# Mutating a nanobody against a putative Xre family protein from Nostocales

Target sequence: MNFTSMIEDNQQEQEKSPLRLLREEAGLTRPQVKQIIGVSERRQADWESGKAMPSAENIASLCRLYKVSLKTMFKSLGIDVSSIPNDE

Starting nanobody, numbered sequentially rather than by an antibody scheme: QVQLQESGGGLVQAGDSLRLSCAASGRISSILYAGWFRQAPGKEREFVAASFVENRYADSVKGRFTISRNNAKNTVYLQMNSLKPEDTAVYYCVALILPAGVVPGPGGWKAYWGQGTQVTVSS

Predicted starting complex, target first:
């Protein structure tokens, strides 16, 4: 992380989402995610800010890319999964 | 007003253990995500461990480090066993926190970072 990125993180502490942190855990930038799964950086930003919901296909792609479960991914998008039955 | 403070760093020998703590203070409703990143000199910050729905770990620390939380104390822990010289870094705590009085949901969670605690592992 360069110095400018650290300054931006300090100034924008307010609006990080769980989905953005999952991407940061994977060590990926939005341009890298675009290169891998074909989704624009603007759409990614809208997902991470809660302004839009990814399609089911995109959710699956993100789970594979970030190596997280569907339950973790749904929770990161603000969906309560606690009452969803487990698979049989 | 919400602040994170790490503690527990220090100088140890290879093979030793350390336990890092990260205490959140201020007016807090809940902590959604808590985790640890680290940065060694001349390197980019890298993920170490996170507690969010499930516990997640970087491959380099799996089996040696354990993340845990005490929600009643708003405190996150990183138990580091079998330390190696390559674990030497400044360790940063991060948390997504819902401040008291803020409506739950996307955009209500705010990220807070601690100032870091130095861990040095000598051979």
């Amino acid at each position: 992380m360069n110095f400018t990125s650290m300054i931006e993180d300090n100034q924008q502490e307010q609006e990080k989402s769980p989905l953005r942190l999952l991407r940061e855990e994977a060590g990926l930038t939005r341009p890298q995610v675009k290169q891998i799964i074909g989704v624009s950086e603007r759409r990614q930003a809208d997902w991470e800010s809660g302004k839009a919901m990814p399609s089911a296909e995109n959710i699956a792609s993100l789970c594979r890319l970030y190596k997280v479960s569907l339950k973790t991914m749904f929770k990161s998008l603000g969906i309560d999964v606690s009452s969803i039955p487990n698979d049989e | 007003q919400v602040q994170l403070q790490e503690s527990g760093g220090g100088l140890v020998q290879a093979g030793d253990s350390l336990r890092l703590s990260c205490a959140a203070s201020g007016r807090i409703s809940s902590i959604l995500y808590a985790g640890w990143f680290r940065q060694a000199p001349g390197k980019e910050r890298e993920f170490v461990a996170a507690s969010f729905v499930e516990n997640r770990y970087a491959d380099s620390v799996k089996g040696r480090f354990t993340i845990s939380r005490n929600n009643a104390k708003n405190t996150v822990y990183l138990q580091m066993n079998s330390l190696k010289p390559e674990d030497t870094a400044v360790y940063y705590c991060v948390a997504l926190i819902l401040p008291a009085g803020v409506v739950p949901g996307p955009g209500g969670w705010k990220a807070y970072w601690g100032q870091g605690t130095q861990v040095t592992v000598s051979s």

All structures here are computed, so every binding effect is a prediction, not a measurement.

## V to E at position 53, G to F at position 105

This mutant is predicted to bind tighter than the starting nanobody. In CDR2, V53 rests against target T72 and K75. E53 keeps those contacts and adds salt bridges to target K71 and K75, a plausible source of the gain. Position 105, in CDR3, has no stable contact before or after. Both mutations enter the working design, which changes only when a mutant improves on it.

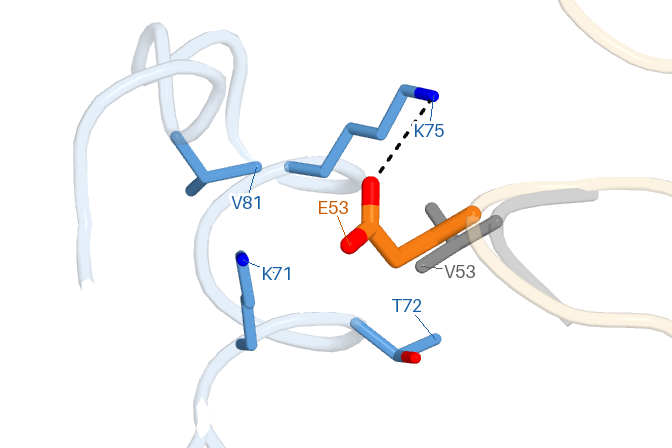
V to E at position 53, with the old side chain gray, the new one orange, and target K71, T72, K75 and V81 blue. In every panel, a dashed line is a polar contact in that particular model; some don't hold up in repeat predictions, and the text doesn't count them.

## R to I at position 56, V to M at position 94

Consider this pair, which greatly worsens predicted binding and leaves no reliable pose. R56, in CDR2, forms a salt bridge with target E25 and hydrogen bonds to the backbone of target Y66 and K67. Isoleucine can do neither. V94, in CDR3, only grazes target L21, though the longer methionine may also contribute.

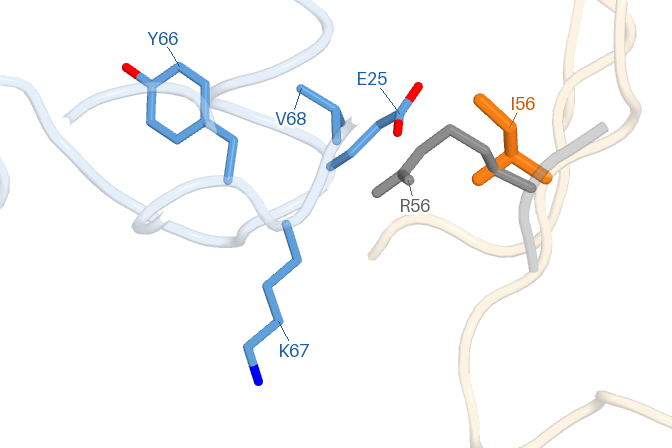
R to I at position 56, overlaid on the earlier pose, near target E25, Y66 and K67.

## Y to F at position 33, K to I at position 110

This mutant is expected to bind far more loosely than the working design, and its placement is uncertain. Y33, in CDR1, lies against target L21 and E25 and hydrogen bonds to E25. Phenylalanine keeps the ring but lacks the hydroxyl for that bond. The CDR3 mutation also removes a positive charge beside target E13, so either could be responsible.

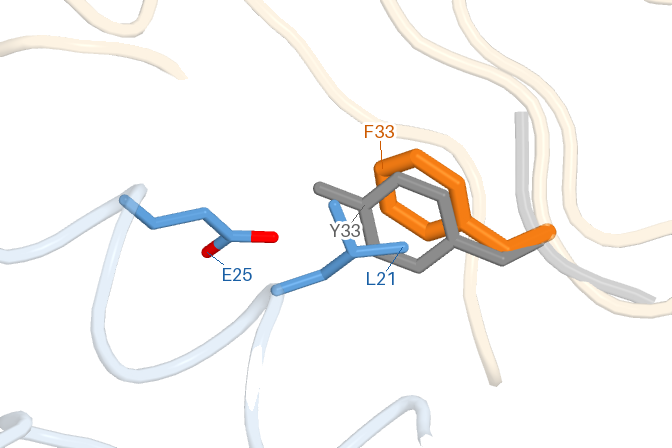
Y to F at position 33, overlaid on the earlier pose, near target L21 and E25.

## Y to F at position 33, W to F at position 109

As a result of these mutations, predicted affinity decreases sharply, with no dependable pose. W109, in CDR3, only brushes target K16, so it has little direct contact to lose. Suspicion falls again on the missing Y33 hydroxyl.

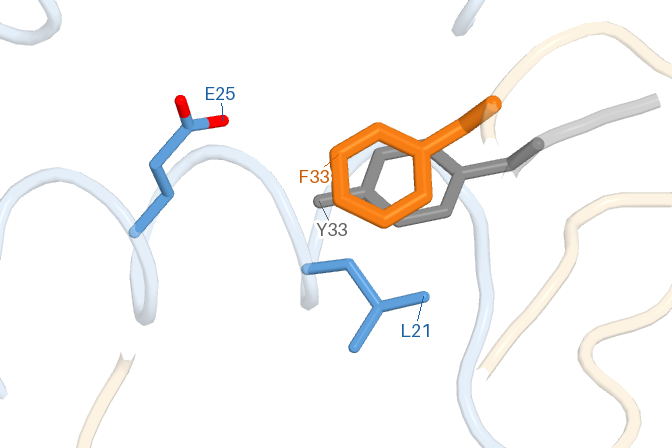
Y to F at position 33, beside target L21 and E25.

## Y to F at position 33, G to E at position 107

Relative to the working design, modeled binding deteriorates severely, and the pose is again unresolved. G107, in CDR3, has only marginal contact with target K16. Glutamate could restrict this loop, but the recurring loss of Y33's hydrogen bond to target E25 is the simpler explanation.

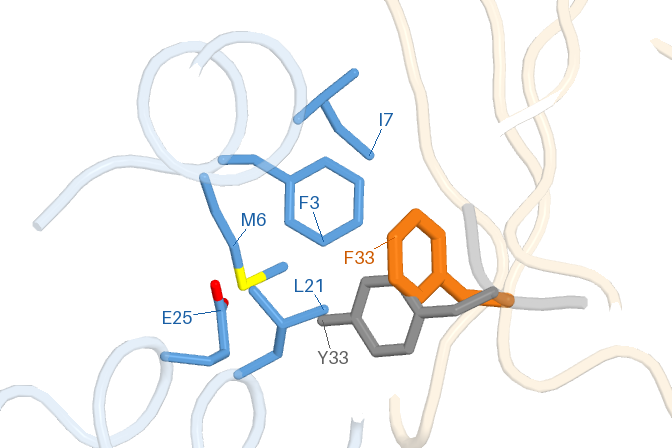
Y to F at position 33, with target F3, M6, I7, L21 and E25.

## L to F at position 32, A to F at position 111

For this mutant, predicted affinity improves. In CDR1, F32 keeps leucine's contact with target P18 and also reaches K75. In CDR3, A111 scarcely meets target N10 and Q14, whereas F111 lies against E13, Q14, K16 and L21. Both rings probably bury surface that the smaller residues leave open.

The pose shifts, bringing nanobody W109 onto target P18 and W113 onto E13. Nanobody F52 leaves P18, and R45 comes near the like-charged target K16. Both mutations join the working design.

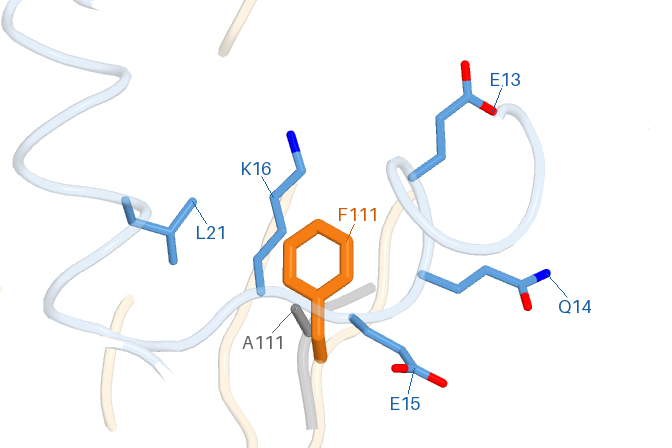
A to F at position 111, among target E13, Q14, E15, K16 and L21.

## F to H at position 32, R to H at position 56

Against the updated working design, this mutant is predicted to bind far more weakly and has no trustworthy pose. Histidine is shorter than arginine and mostly uncharged, a poor substitute in R56's salt bridge with target E25. It is also more polar than F32, which may suit target P18 less well.

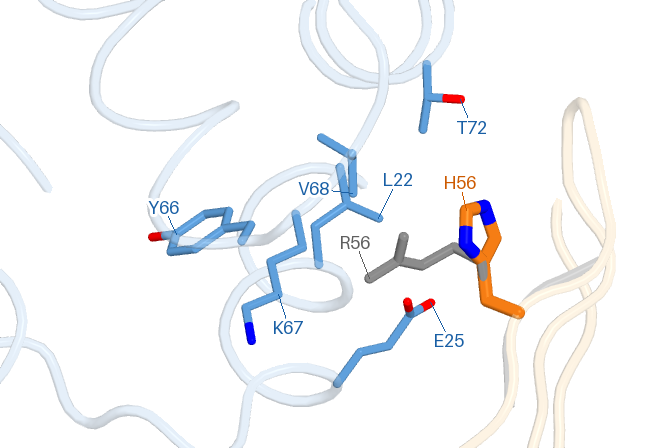
R to H at position 56, overlaid on the earlier pose, near target E25, Y66, K67 and V68.

## F to M at position 52, L to P at position 96

Consider these substitutions, which greatly weaken modeled binding and leave the pose undetermined. F52, in CDR2, covers target T72, K75 and S76, while L96, in CDR3, meets P18 and L21. Methionine gives up a flat, rigid ring, and proline may distort the backbone at the base of CDR3.

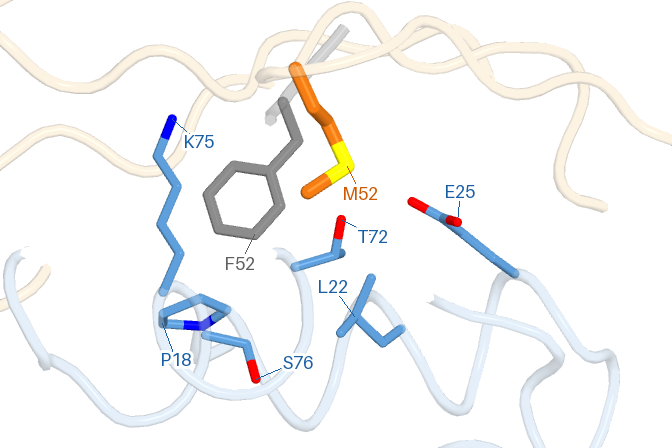
F to M at position 52, overlaid on the earlier pose, near target P18, T72, K75 and S76.

## E to V at position 53, F to P at position 105, F to A at position 111

This mutant is predicted to bind more loosely than the working design, and its pose shifts. V53 loses the salt bridges to target K71 and K75, and A111 retains only K16 from the patch that F111 covers. Neither residue at position 105 holds a contact. The decline fits the earlier gains at 53 and 111 without separating them.

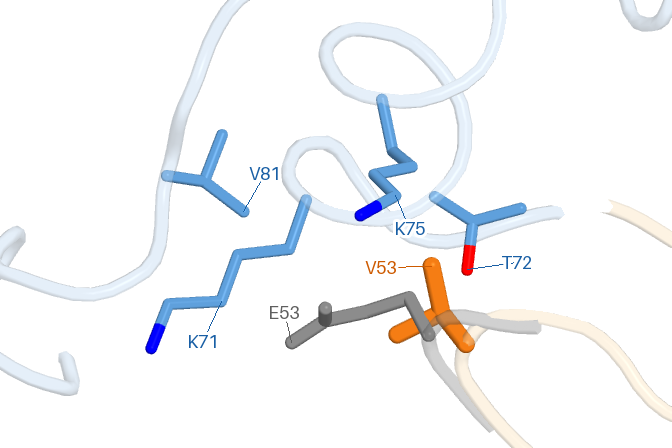
E to V at position 53, beside target K71, T72 and K75.

## Y to F at position 33, W to Y at position 109

With these mutations, predicted affinity drops steeply, and the nanobody adopts a different pose. F33 touches target F3 and L21 but loses E25. Y109 keeps tryptophan's contact with target P18 and adds a hydrogen bond to the K75 backbone, which does not rescue the mutant.

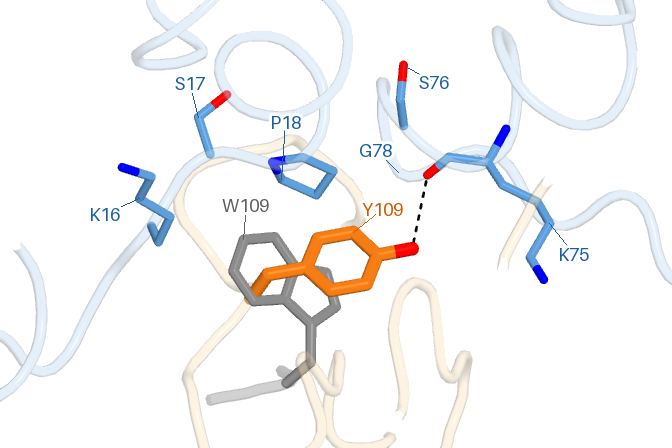
W to Y at position 109, with target K16, S17, P18 and K75.

## F to I at position 32, Y to N at position 33, F to W at position 52

Relative to the working design, computed binding deteriorates badly, and no credible pose emerges. I32 gives up the ring against target P18 and K75. N33 can form hydrogen bonds but is probably too short to replace tyrosine at target E25, while W52 may crowd target T72 and S76.

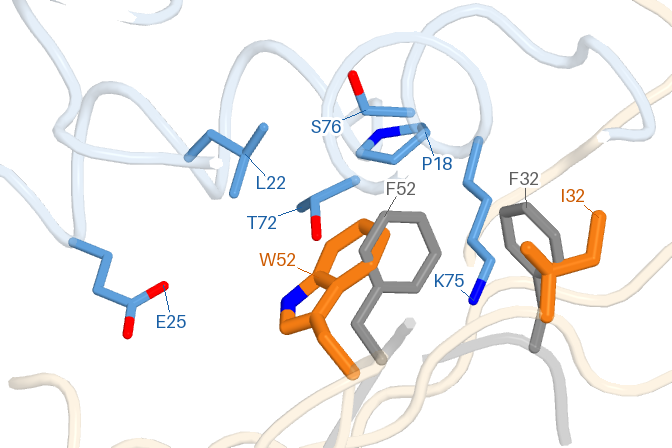
F to W at position 52 and F to I at position 32, near target P18, T72, K75 and S76.

## F to I at position 32, Y to I at position 33, F to N at position 52

For this mutant, predicted affinity declines sharply, again without a reliable pose. The aromatic rings facing target P18, L21 and K75 are gone, and I33 cannot hydrogen bond to target E25. Hydrophobicity alone seems insufficient in CDR1, although the small, polar N52 could also explain the loss.

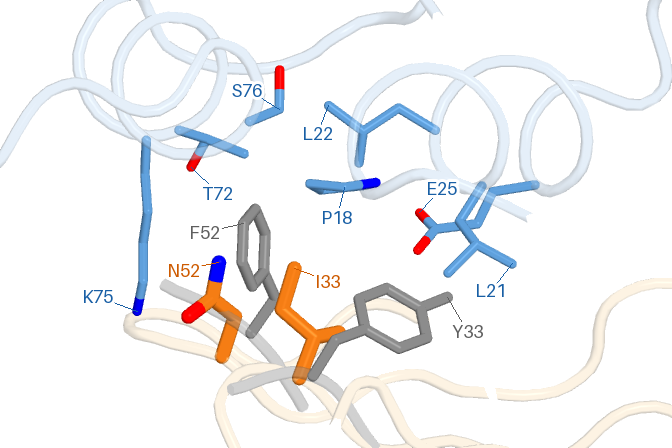
F to N at position 52 and Y to I at position 33, overlaid on the earlier pose, near target L21, E25, T72 and K75.

## A to P at position 100, V to P at position 103, G to F at position 107

This CDR3 mutant is predicted to bind tighter than the working design. F107 reaches target G50, where the nanobody's glycine had no lasting contact. Positions 100 and 103 stay off the target, but prolines may stiffen the loop in a useful shape. Nanobody F105 gains target D80, and F52 regains P18. All three mutations are carried forward, their individual shares unknown.

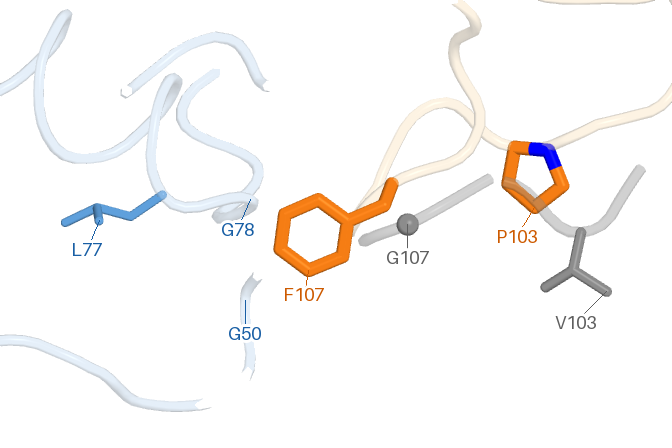
G to F at position 107 and V to P at position 103, with target G50, L77 and G78.

## E to S at position 53, L to I at position 96

Consider this pair, which makes predicted binding much worse than the new working design's. S53 hydrogen bonds to target T72 but loses the salt bridges to K71 and K75, and nanobody E54 loses its own bond to T72. I96 keeps leucine's contacts with target P18 and L21. The missing charge is the likelier cause, though isoleucine's branching may matter too.

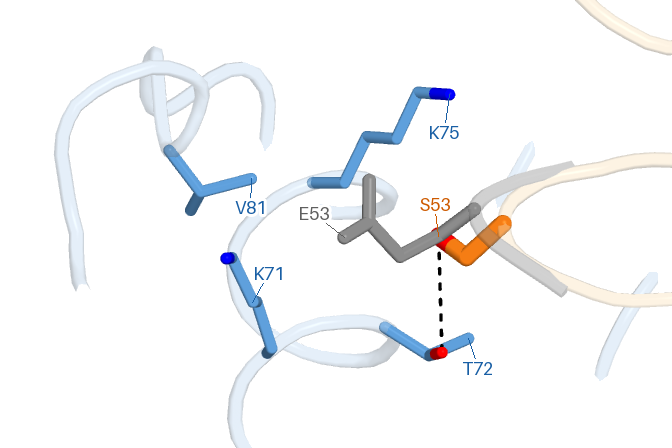
E to S at position 53, beside target K71, T72 and K75.

## E to T at position 54, F to Y at position 105

This mutant is expected to bind on par with the working design and is not adopted. In CDR2, T54 loses glutamate's hydrogen bonds to target S69 and T72, and nanobody E53 loses its bridge to K71. Y105 keeps phenylalanine's contacts with target G78, I79 and D80, though not K75. These interactions may be dispensable, or offset by nanobody F111 gaining target Q14.

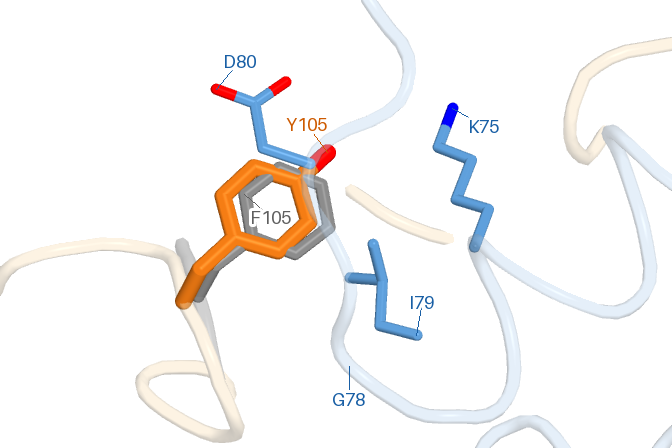
F to Y at position 105, beside target K75, G78, I79 and D80.

## R to W at position 56, L to I at position 96

As a result of these mutations, expected affinity falls steeply, and the pose becomes uncertain. Tryptophan might cover target V68 as R56 does, but it cannot form the salt bridge with E25. Like isoleucine and histidine at 56, it lacks a dependable positive charge. I96, beside target P18 and L21, appears in a second poor mutant and remains suspect.

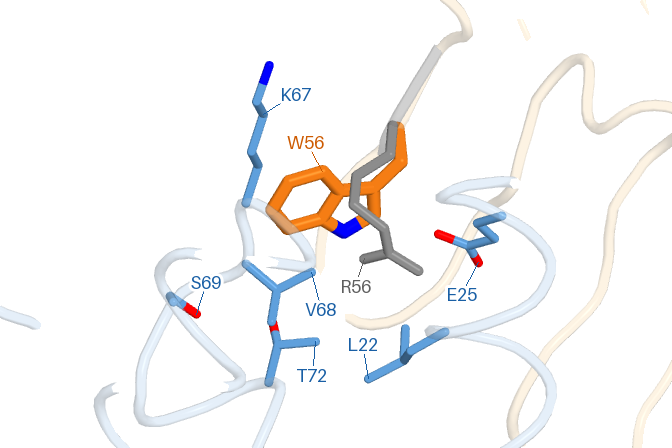
R to W at position 56, overlaid on the earlier pose, near target E25, K67 and V68.

## F to Q at position 32, E to D at position 54, P to A at position 106

Relative to the working design, predicted binding deteriorates. Q32 loses target P18 and only skims K75, while the shorter D54 drops the hydrogen bonds to S69 and T72. In CDR3, A106 leaves target G78, and neighboring F105 loses G78 and I79. Since the T54 mutant tolerates losing the same bonds, reduced packing is the more plausible cause.

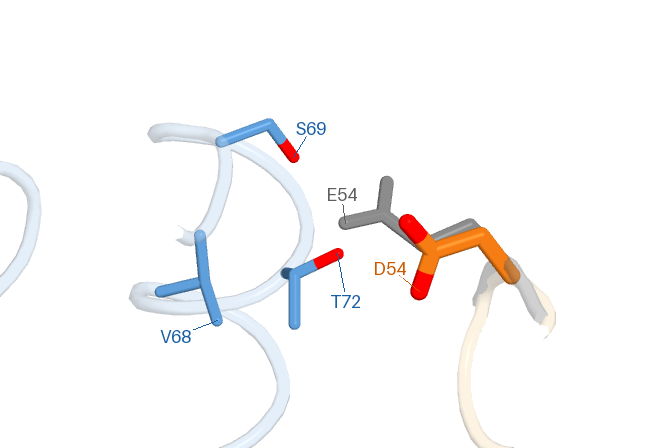
E to D at position 54, beside target V68, S69 and T72.

## F to L at position 32, F to G at position 105

For this mutant, predicted affinity declines greatly. L32 keeps target P18 but no longer reaches K75, and G105 abandons K75, G78, I79 and D80. F105 had no stable contact when introduced, yet now seems important, a reason to reassess each position as its surroundings change.

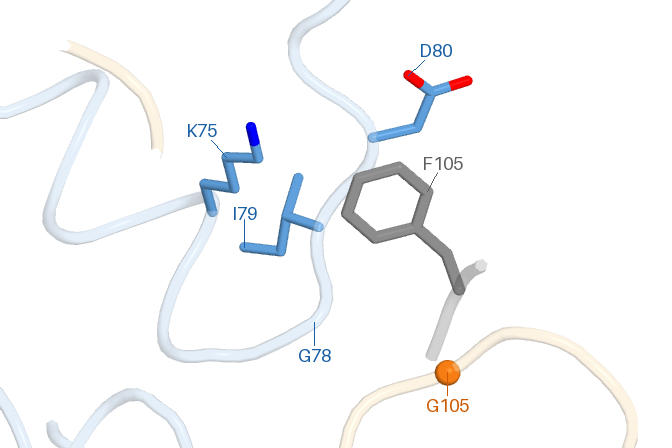
F to G at position 105, beside target K75, G78, I79 and D80.

## The resulting design

The best design is the one completed by the mutations at 100, 103 and 107. It carries F32, E53, P100, P103, F105, F107 and F111, has a confidently modeled interface, and is predicted to bind far better than the starting nanobody.

Final sequence: QVQLQESGGGLVQAGDSLRLSCAASGRISSIFYAGWFRQAPGKEREFVAASFEENRYADSVKGRFTISRNNAKNTVYLQMNSLKPEDTAVYYCVALILPPGVPPFPFGWKFYWGQGTQVTVSS

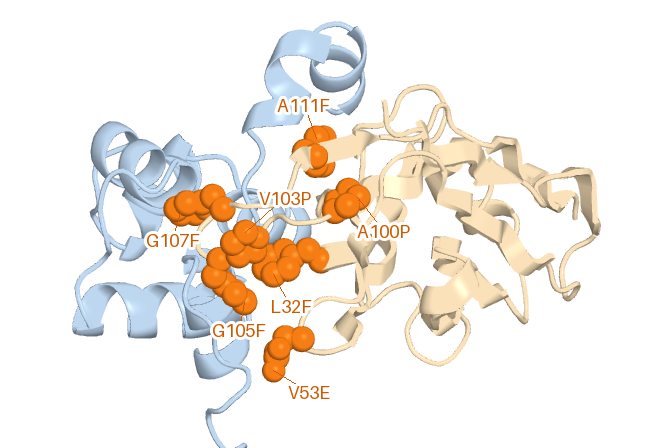
The final complex, with the target pale blue, the nanobody pale orange, and mutated side chains as orange spheres.

## What the predictions favor

The predictions favor polar anchors surrounded by aromatic packing, though no mutation is tested alone. Target E25 appears to want both a hydroxyl from nanobody Y33 and a positive charge from R56. Target K71 and K75 favor a negative charge at nanobody position 53.

Around these anchors, the models favor nanobody F32 and F52 against target P18 and K75, and L96 against P18 and L21. In CDR3, they favor F111 against target K16 and L21, F107 against G50, and phenylalanine or tyrosine at 105 along target G78 to D80. Prolines at 100 and 103 may support this loop, while position 54 seems more forgiving.

The changes to avoid, on these predictions, are replacing Y33 or R56, neutralizing E53, altering F52 or L96, and trading the rings at 32, 105 and 111 for smaller side chains.